Interface review of a minibinder against a rhodanese-like protein

The target was a rhodanese-like protein from the Bacteroidota/Chlorobiota group.

Target sequence: MDITEIRTPKRSKNHMIPNKIGTEPDLVEVDTTWCSIQPMQVAQGVLTVGELEVHHHQKKDLPVIDVRKPDTTGAVSISGSKYIPYDELVERMDELDENNPTIFFCNGPQCPQSSIAIKNLLSAGYPANKILYYRGGMHDWITLGLPVQGSLQGK

Starting minibinder sequence: QINFSYKIRTVTFNGKEREGIVTFNEDGTVSARFFDEDKKQYIAFKVNQPVEPDVPYEASVAISDKDGDFLELISGTVTVDADGNVTLDV

Predicted structure:
Amino acid sequence: MDITEIRTPKRSKNHMIPNKIGTEPDLVEVDTTWCSIQPMQVAQGVLTVGELEVHHHQKKDLPVIDVRKPDTTGAVSISGSKYIPYDELVERMDELDENNPTIFFCNGPQCPQSSIAIKNLLSAGYPANKILYYRGGMHDWITLGLPVQGSLQGK
Amino acid sequence: QINFSYKIRTVTFNGKEREGIVTFNEDGTVSARFFDEDKKQYIAFKVNQPVEPDVPYEASVAISDKDGDFLELISGTVTVDADGNVTLDV
């Protein structure tokens, strides 16, 4: 019996500015917070995409869905994304377009919400080849300095 | 577990070496940030798959101005050597 150990790293208040660790000139500290590392591929037939694919996806006016639970004050998301919480997604499947691919994301590689959302869609019969998993999520998007919006969209 | 992900390494870009901040993530992916003194721009990249030494990978490359404002996102090729030093070609 093997249970993957859940890691919970510390999160730095200023993650863009590394901190030296004592007298270790080649090593700096940045805190991260996560639940569990999500797999590179969530399910068979579901492609995992990066920031370039998200960017090109948006240039084609194709949908990008933020599946995080809502924060009604000052939440930050990918610019142009639509908000549909992961635990409402199956009930709101009629808001999705099965004729075109859709990107789903959450906080990042340690965030299970988009993995759960994708598995729930598949169990409900949504076509796997219409699902794209942006695993890097908000963590990587912000770390790269990419465009964000300061309000939730949808719901 | 150790709660850090940044190392200071040499980043070779446009034939020039400089120091950059390289993050070796627990899932084997790599990201980095450095400054391009010629154009006065910040360059950041992410390799979105586990990295093996001396193997070239496609990376998402974000370019920002000197004030940190986003300019463009392009494709690049990243190679990480066995010591964690990076070469980026765009």

All structures and binding changes described here were predicted by computer, and none was measured in the lab.

Round 1 gave the binder lysine in place of Tyr6, aspartate in place of Glu26, alanine in place of Pro50 and leucine in place of Phe70. The predicted result was a large loss of binding, with no reliable pose. In these loops, Tyr6 had grazed target Leu27, Glu26 had paired with target Arg7, Pro50 had rested on target Met40, and Phe70 had covered target Leu146 and Pro147. Smaller side chains may have left those surfaces uncovered.

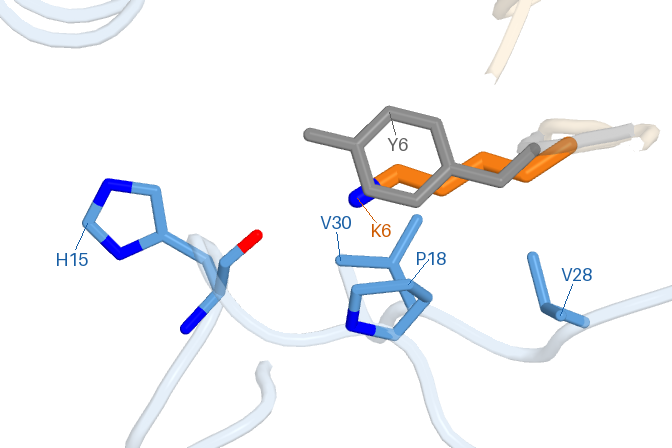
Lysine in place of Tyr6, overlaid on the earlier pose near target Val28 and Val30, with the old side chain gray, the new one orange and target residues blue. Each close-up shows one of several predicted models, with close polar atoms joined by dashes; the text follows the consensus of the predictions, so the two can differ.

Round 2 tried isoleucine in place of Gln1, asparagine in place of Ala44, leucine in place of Lys46 and threonine in place of Leu73. Modelled engagement fell sharply, and the binder could not be placed with confidence. Gln1 had no lasting contact, but on the binder's strands Ala44 had met target Leu144, Lys46 had formed a salt bridge with target Asp140, and Leu73 had lain against target Glu51, Leu52, His55 and Leu146. Lost charge and added polarity were both plausible causes.

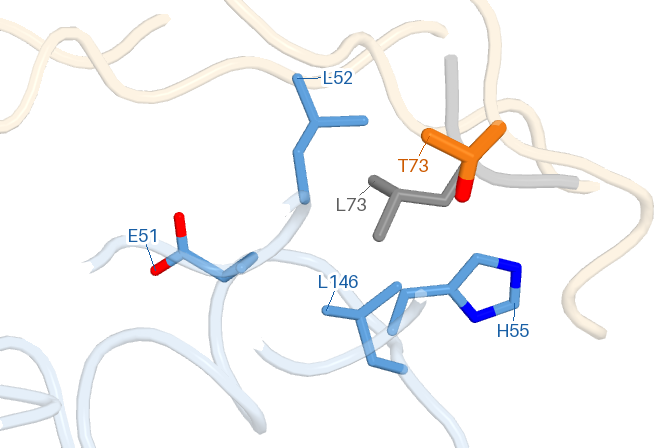
Threonine in place of Leu73, overlaid on the earlier pose beside target Glu51, Leu52, His55 and Leu146.

Round 3's mutant, with leucine in place of Glu19, aspartate in place of Glu26, isoleucine in place of Lys46 and alanine in place of Ser75, was classed as lowering predicted affinity. The pose shifted. Asp26 lost the salt bridge to target Arg7 and only brushed target Ile37, while Ile46 still touched target Asp140 and Leu144 but had no charge to pair. Position 19 stayed out of contact, and position 75 still skimmed target Leu52.

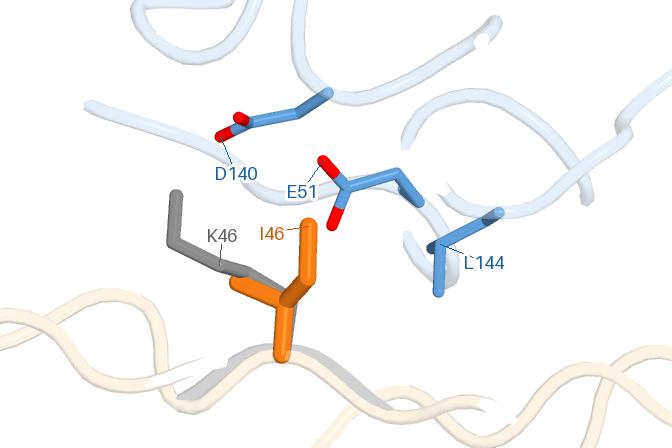
Isoleucine in place of Lys46 near target Glu51, Asp140 and Leu144, with the old binder overlaid on the new pose.

Round 4 used just aspartate in place of Glu26 and isoleucine in place of Lys46, and the expected result was a large loss of binding. Both salt bridges disappeared again. The binder moved, Ile46 also reached target Thr143, and binder Ser60 lost its packing against target Leu52. The pair was thus enough to do harm, though neither swap's share could be separated.

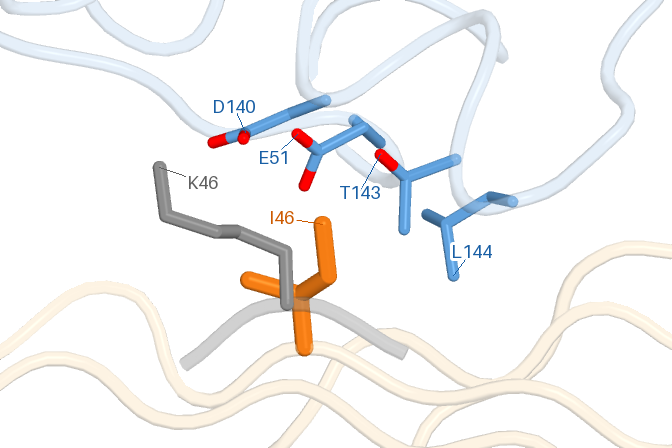
Isoleucine in place of Lys46, beside target Glu51, Asp140, Thr143 and Leu144.

In round 5, the computed effect of glutamate in place of Gln1 and glutamate in place of Asp27 was much weaker engagement, without a dependable pose. Gln1 had held no steady contact, whereas loop residue Asp27 had touched target Met40 and paired with target Arg135. Glutamate keeps the charge but is longer, so the site may have required aspartate's reach.

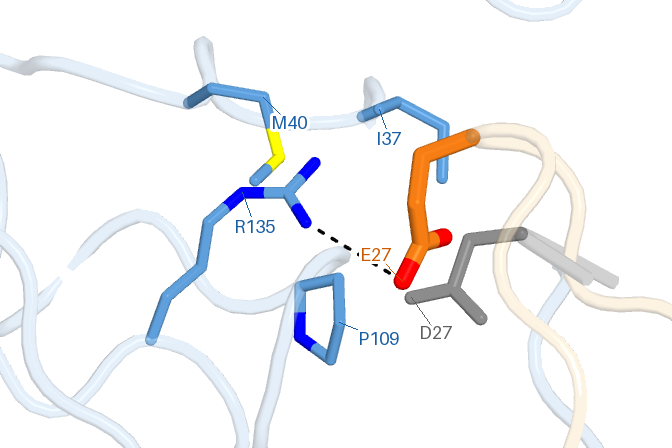
Glutamate in place of Asp27, near target Ile37, Met40, Pro109 and Arg135.

Round 6 combined aspartate in place of Glu26 with arginine in place of Phe70, and was classed as strongly reducing predicted affinity. No trustworthy pose emerged. Besides shortening the acid that had reached target Arg7, it put a charge where an aromatic ring had covered target Leu146 and Pro147, probably a poor match for that nonpolar patch.

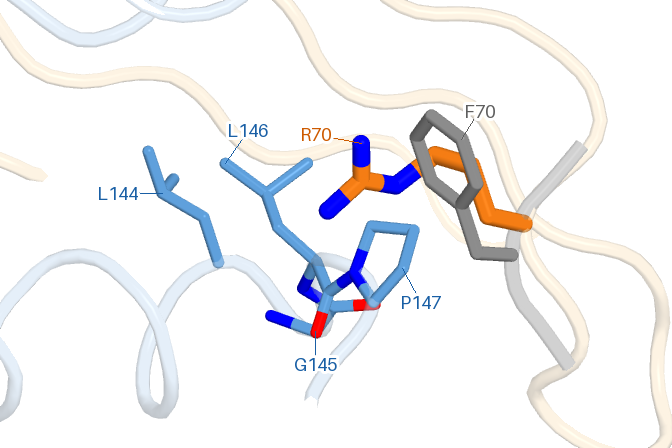
Arginine in place of Phe70, overlaid on the earlier pose beside target Leu146 and Pro147.

Round 7 introduced lysine in place of Arg9 and glutamate in place of Ile21, and the predicted result was an improvement in binding. Neither strand position held a lasting target contact before or after, so although the pose shifted, the contacts did not explain the gain. Both swaps were carried into the working design.

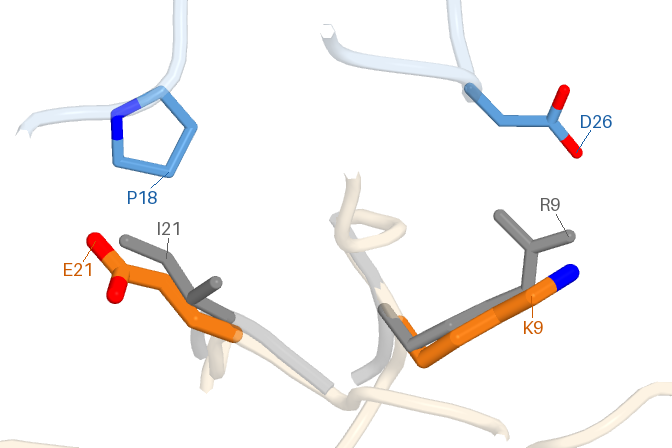
Glutamate in place of Ile21 and lysine in place of Arg9, shown with target Pro18 and Asp26.

In round 8, tryptophan in place of Asn25 and lysine in place of Ala62 greatly reduced modelled engagement. Asn25 had grazed target Trp34, while Trp25 lay against target Arg7 and His139. Lys62 kept alanine's contact with target Leu144, hydrogen-bonded to its backbone and reached target Leu146. However, the binder shifted and its Ala44 came off that same Leu144, suggesting that the added bulk disturbed the fit of the strands.

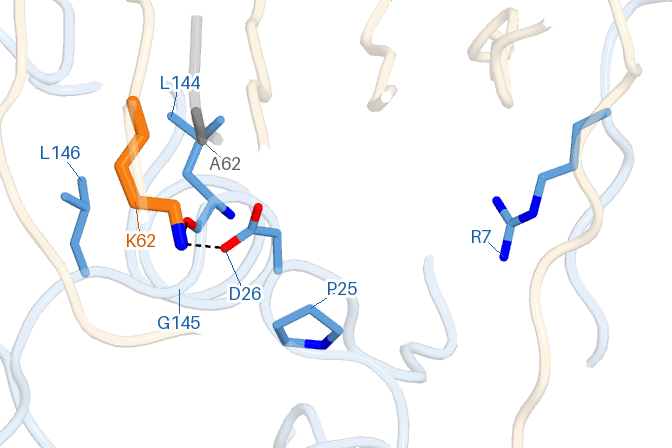
Lysine in place of Ala62, beside target Leu144, Gly145 and Leu146.

Round 9's mutant, with arginine in place of Asn3 and glutamine in place of Asn25, was roughly neutral for predicted affinity. Loop position 3 went from lying against target Val30 and Asp31 to skimming target Val28 and Glu29, and position 25 traded a faint touch on target Trp34 for one on target His139. Binder Ser5 met target Leu27 in the shifted pose, perhaps compensating. Neither swap was kept.

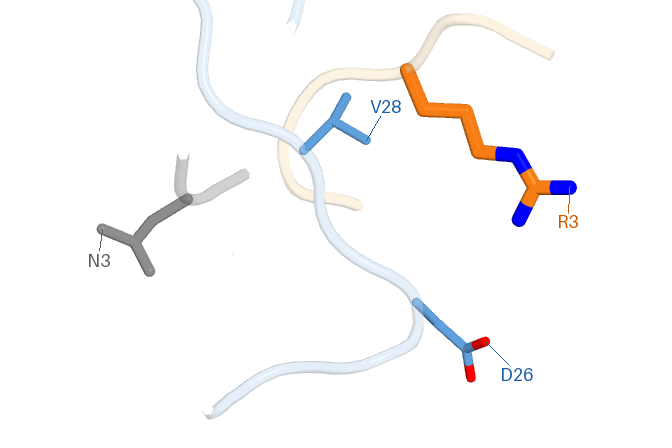
Arginine in place of Asn3 near target Asp26 and Val28, with the old binder overlaid on the new pose.

Round 10 brought serine in place of Phe4, aspartate in place of Asn25, lysine in place of Glu26 and leucine in place of Ser64, and binding was predicted to improve. Ser4 gave up phenylalanine's contact with target Glu29 and only brushed target Val30. Asp25 settled against target Trp34, despite sitting near the like charge of target Asp140. Glu26 had by now only grazed target Trp34 and Ile37, but Lys26 lay against both and target Thr32, plausibly using its long aliphatic stem. Leu64 met target Gly145, where serine had made no lasting contact.

As the pose shifted, binder Arg33 hydrogen-bonded to the backbone of target Thr143, and binder Lys46 gained packing against target Glu51 while binder Ser60 lost it. No swap could be credited alone, and all four entered the working design.

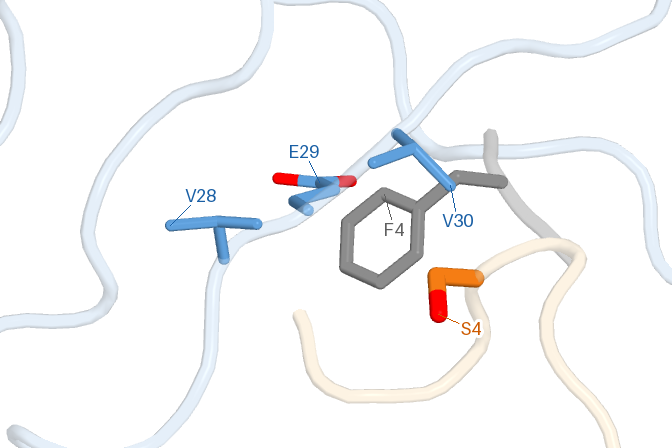
Serine in place of Phe4 near target Val28, Glu29 and Val30, with the old binder overlaid on the new pose.

In round 11, alanine in place of Ser75 and lysine in place of Ala82 left computed engagement comparable to the working design's. Position 75 still skimmed target Leu52, and loop position 82 stayed clear. Binder Ser60 lost its hydrogen bond to target Glu51 at no evident cost. The swaps were not kept.

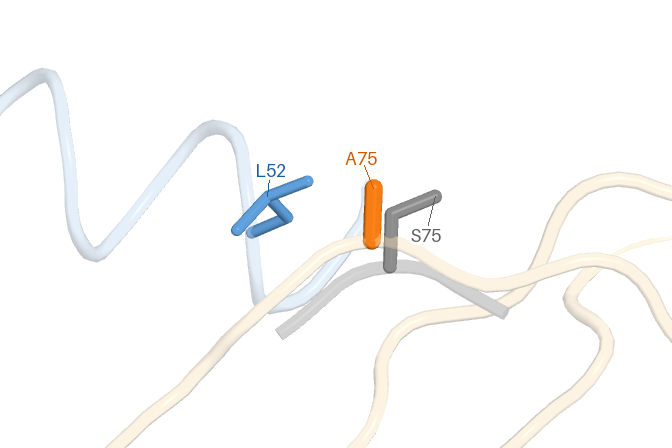
Alanine in place of Ser75, beside target Leu52.

Round 12 put phenylalanine in place of Ser4, asparagine in place of Asp25, isoleucine in place of Ser60 and threonine in place of Ser75, and predicted affinity dropped steeply. Phe4 found target Arg7 and Ile142, Asn25 left its seat on target Trp34, and Thr75 still grazed target Leu52. Ile60 touched target Glu51 and Leu52 without serine's hydrogen bonds. In the shifted pose, binder Lys46 paired with target Glu51, but binder Arg33 neared the like-charged target Arg7 and binder Leu73 left target Leu146. Those changes may have outweighed the new contacts.

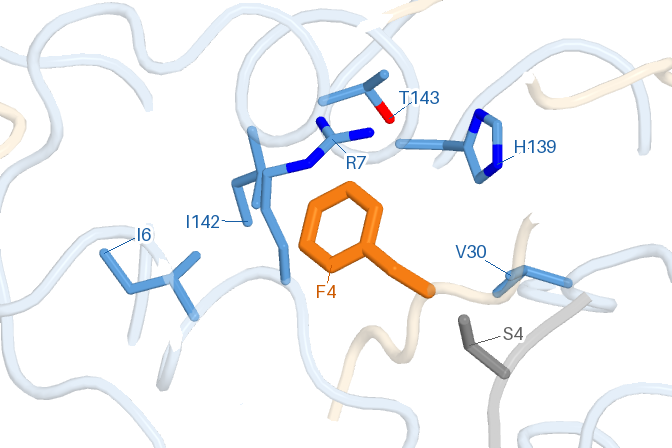
Phenylalanine in place of Ser4 near target Arg7 and Ile142, with the old binder overlaid on the new pose.

Round 13 gave the binder proline in place of Ser4 and leucine in place of Phe45, with essentially no change in expected binding. Position 4's light touch moved from target Val30 to Thr32, and strand position 45 still just brushed target Leu144. Both seemed peripheral, and a shift that took binder Lys46 off target Glu51 was tolerated. The working design stood.

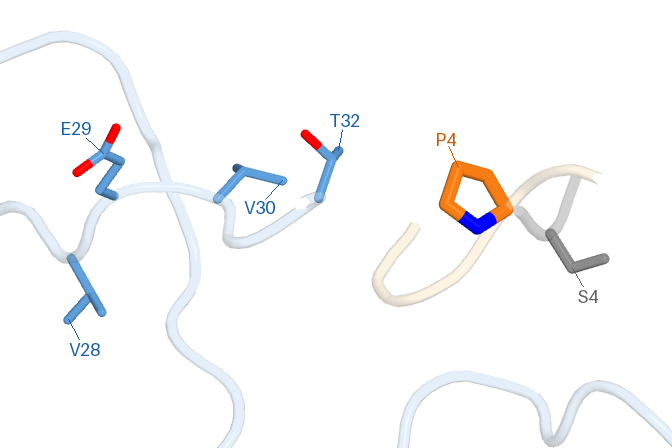
Proline in place of Ser4, near target Val30 and Thr32.

In round 14, arginine in place of Lys9 and alanine in place of Ser60 had little effect on modelled engagement. Position 9 remained out of contact. Ala60 still rested on target Leu52 but lost the hydrogen bonds to its backbone and to target Glu51, which suggested they were dispensable. The pose shifted, taking binder Asp27 off target Trp34 and binder Lys46 off target Glu51. Neither swap was retained.

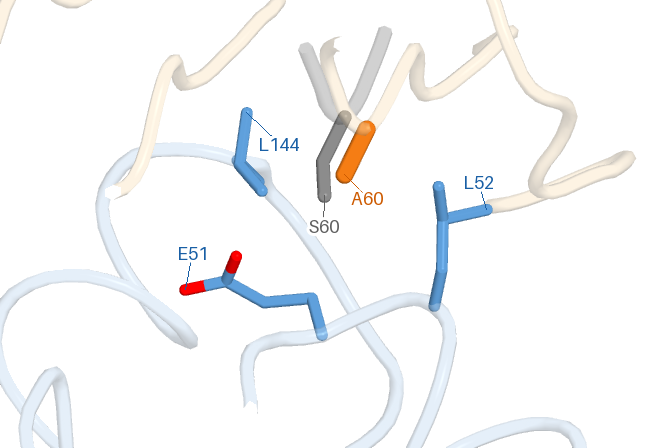
Alanine in place of Ser60, near target Glu51, Leu52 and Leu144.

Round 15's mutant carried serine in place of Lys26, methionine in place of Asp27, leucine in place of Phe45 and glutamate in place of Pro50, and its predicted affinity was far lower. Ser26 merely grazed target Ile37. Met27 moved onto that residue, giving up target Trp34 and the salt bridge to target Arg135. Glu50 left target Met40, and the shift pulled binder Asp25 off target Trp34. Leu45, still skimming target Leu144, had been tolerated before, so the loop swaps were the likelier causes.

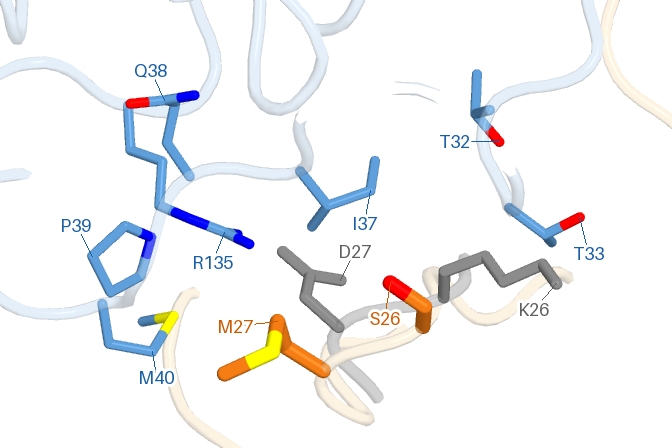
Methionine in place of Asp27 and serine in place of Lys26, near target Thr32, Ile37, Met40 and Arg135.

Round 16 tried asparagine in place of Gln1, tyrosine in place of Asp27, alanine in place of Pro50 and threonine in place of Asp67. The predicted result was a large loss of binding. The binder took a different pose, with Tyr27 against target Ile37 instead of Trp34 and Arg135, and Ala50 off target Met40. Positions 1 and 67 lost faint touches on target Glu29 and Pro25. Nonpolar contact again seemed a poor substitute for the salt bridge.

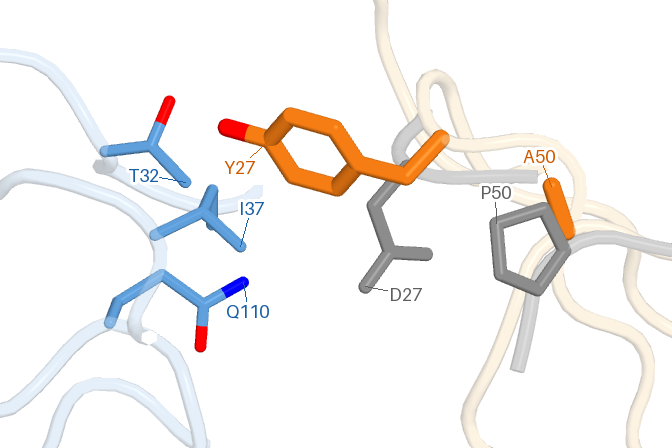
Tyrosine in place of Asp27 and alanine in place of Pro50 near target Thr32, Ile37 and Gln110, with the old binder overlaid on the new pose.

In round 17, tryptophan in place of Tyr6, asparagine in place of Lys9, methionine in place of Phe70 and phenylalanine in place of Ser75 sharply reduced computed engagement and left the pose uncertain. Tyr6 and Lys9 had held no steady contacts. Flexible methionine may have covered target Leu146 and Pro147 less well than a ring, or Phe75 may have crowded target Leu52, which serine had only brushed.

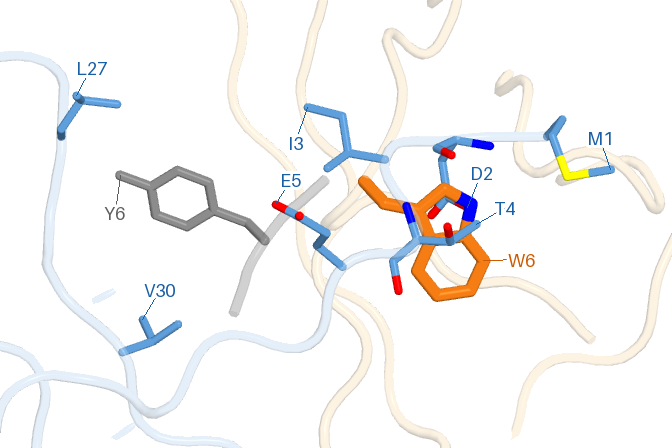
Tryptophan in place of Tyr6, overlaid on the earlier pose near target Ile3, Leu27 and Val30.

Round 18's mutant, with arginine in place of Lys46 and tyrosine in place of Leu73, was classed as greatly reducing predicted affinity. It yielded no credible pose. Lys46 had paired with target Asp140, and Leu73 had fitted among target Glu51, Leu52, His55 and Leu146. The swaps preserved charge and much of the nonpolar character, so size or shape was the suspected problem.

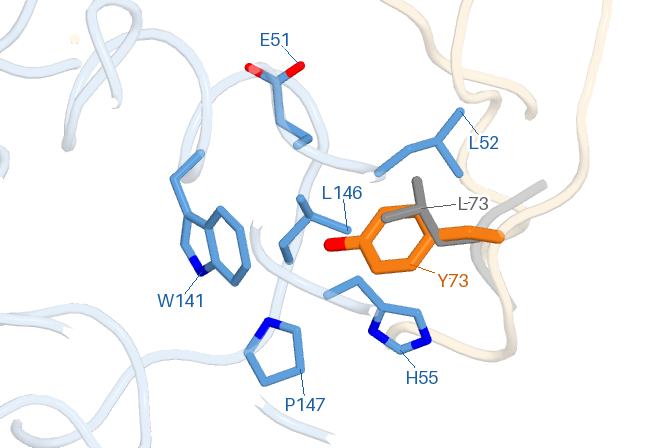
Tyrosine in place of Leu73, overlaid on the earlier pose beside target Leu52, His55 and Leu146.

The best design overall came from round 10, carrying Ser4, Lys9, Glu21, Asp25, Lys26 and Leu64. It was predicted to bind far better than the start, with a confidently modelled interface.

Final sequence: QINSSYKIKTVTFNGKEREGEVTFDKDGTVSARFFDEDKKQYIAFKVNQPVEPDVPYEASVAILDKDGDFLELISGTVTVDADGNVTLDV

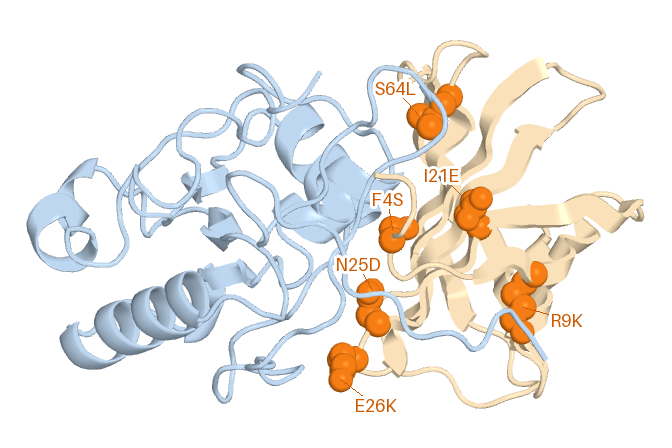
The whole final complex, with the target pale blue, the binder pale orange and side chains that differ from the start as orange spheres.

The predictions favored a binder that covered the target's nonpolar surface and paired with the charges beside it. Binder Ala44 and Ala62 offered small side chains to target Leu144, Leu64 met target Gly145, Phe70 laid a ring over target Leu146 and Pro147, and Leu73 fitted against target Leu52, His55 and Leu146. Binder Pro50 covered target Met40, and Asp25 and Lys26 lay along target Trp34. The favored charges were a short acid at binder position 27 for target Arg135 and lysine at position 46 for target Asp140. Binder Arg33, Tyr42 and Asn48 also met the target but were never varied.

Binder positions 4, 45, 60 and 75 tolerated modest swaps, with serine or alanine serving at the last two. The predictions argued against removing or resizing the two paired charges, adding bulk at 60, 62 or 75, and replacing Pro50, Phe70 or Leu73. Every round combined swaps, so these preferences remained inferences.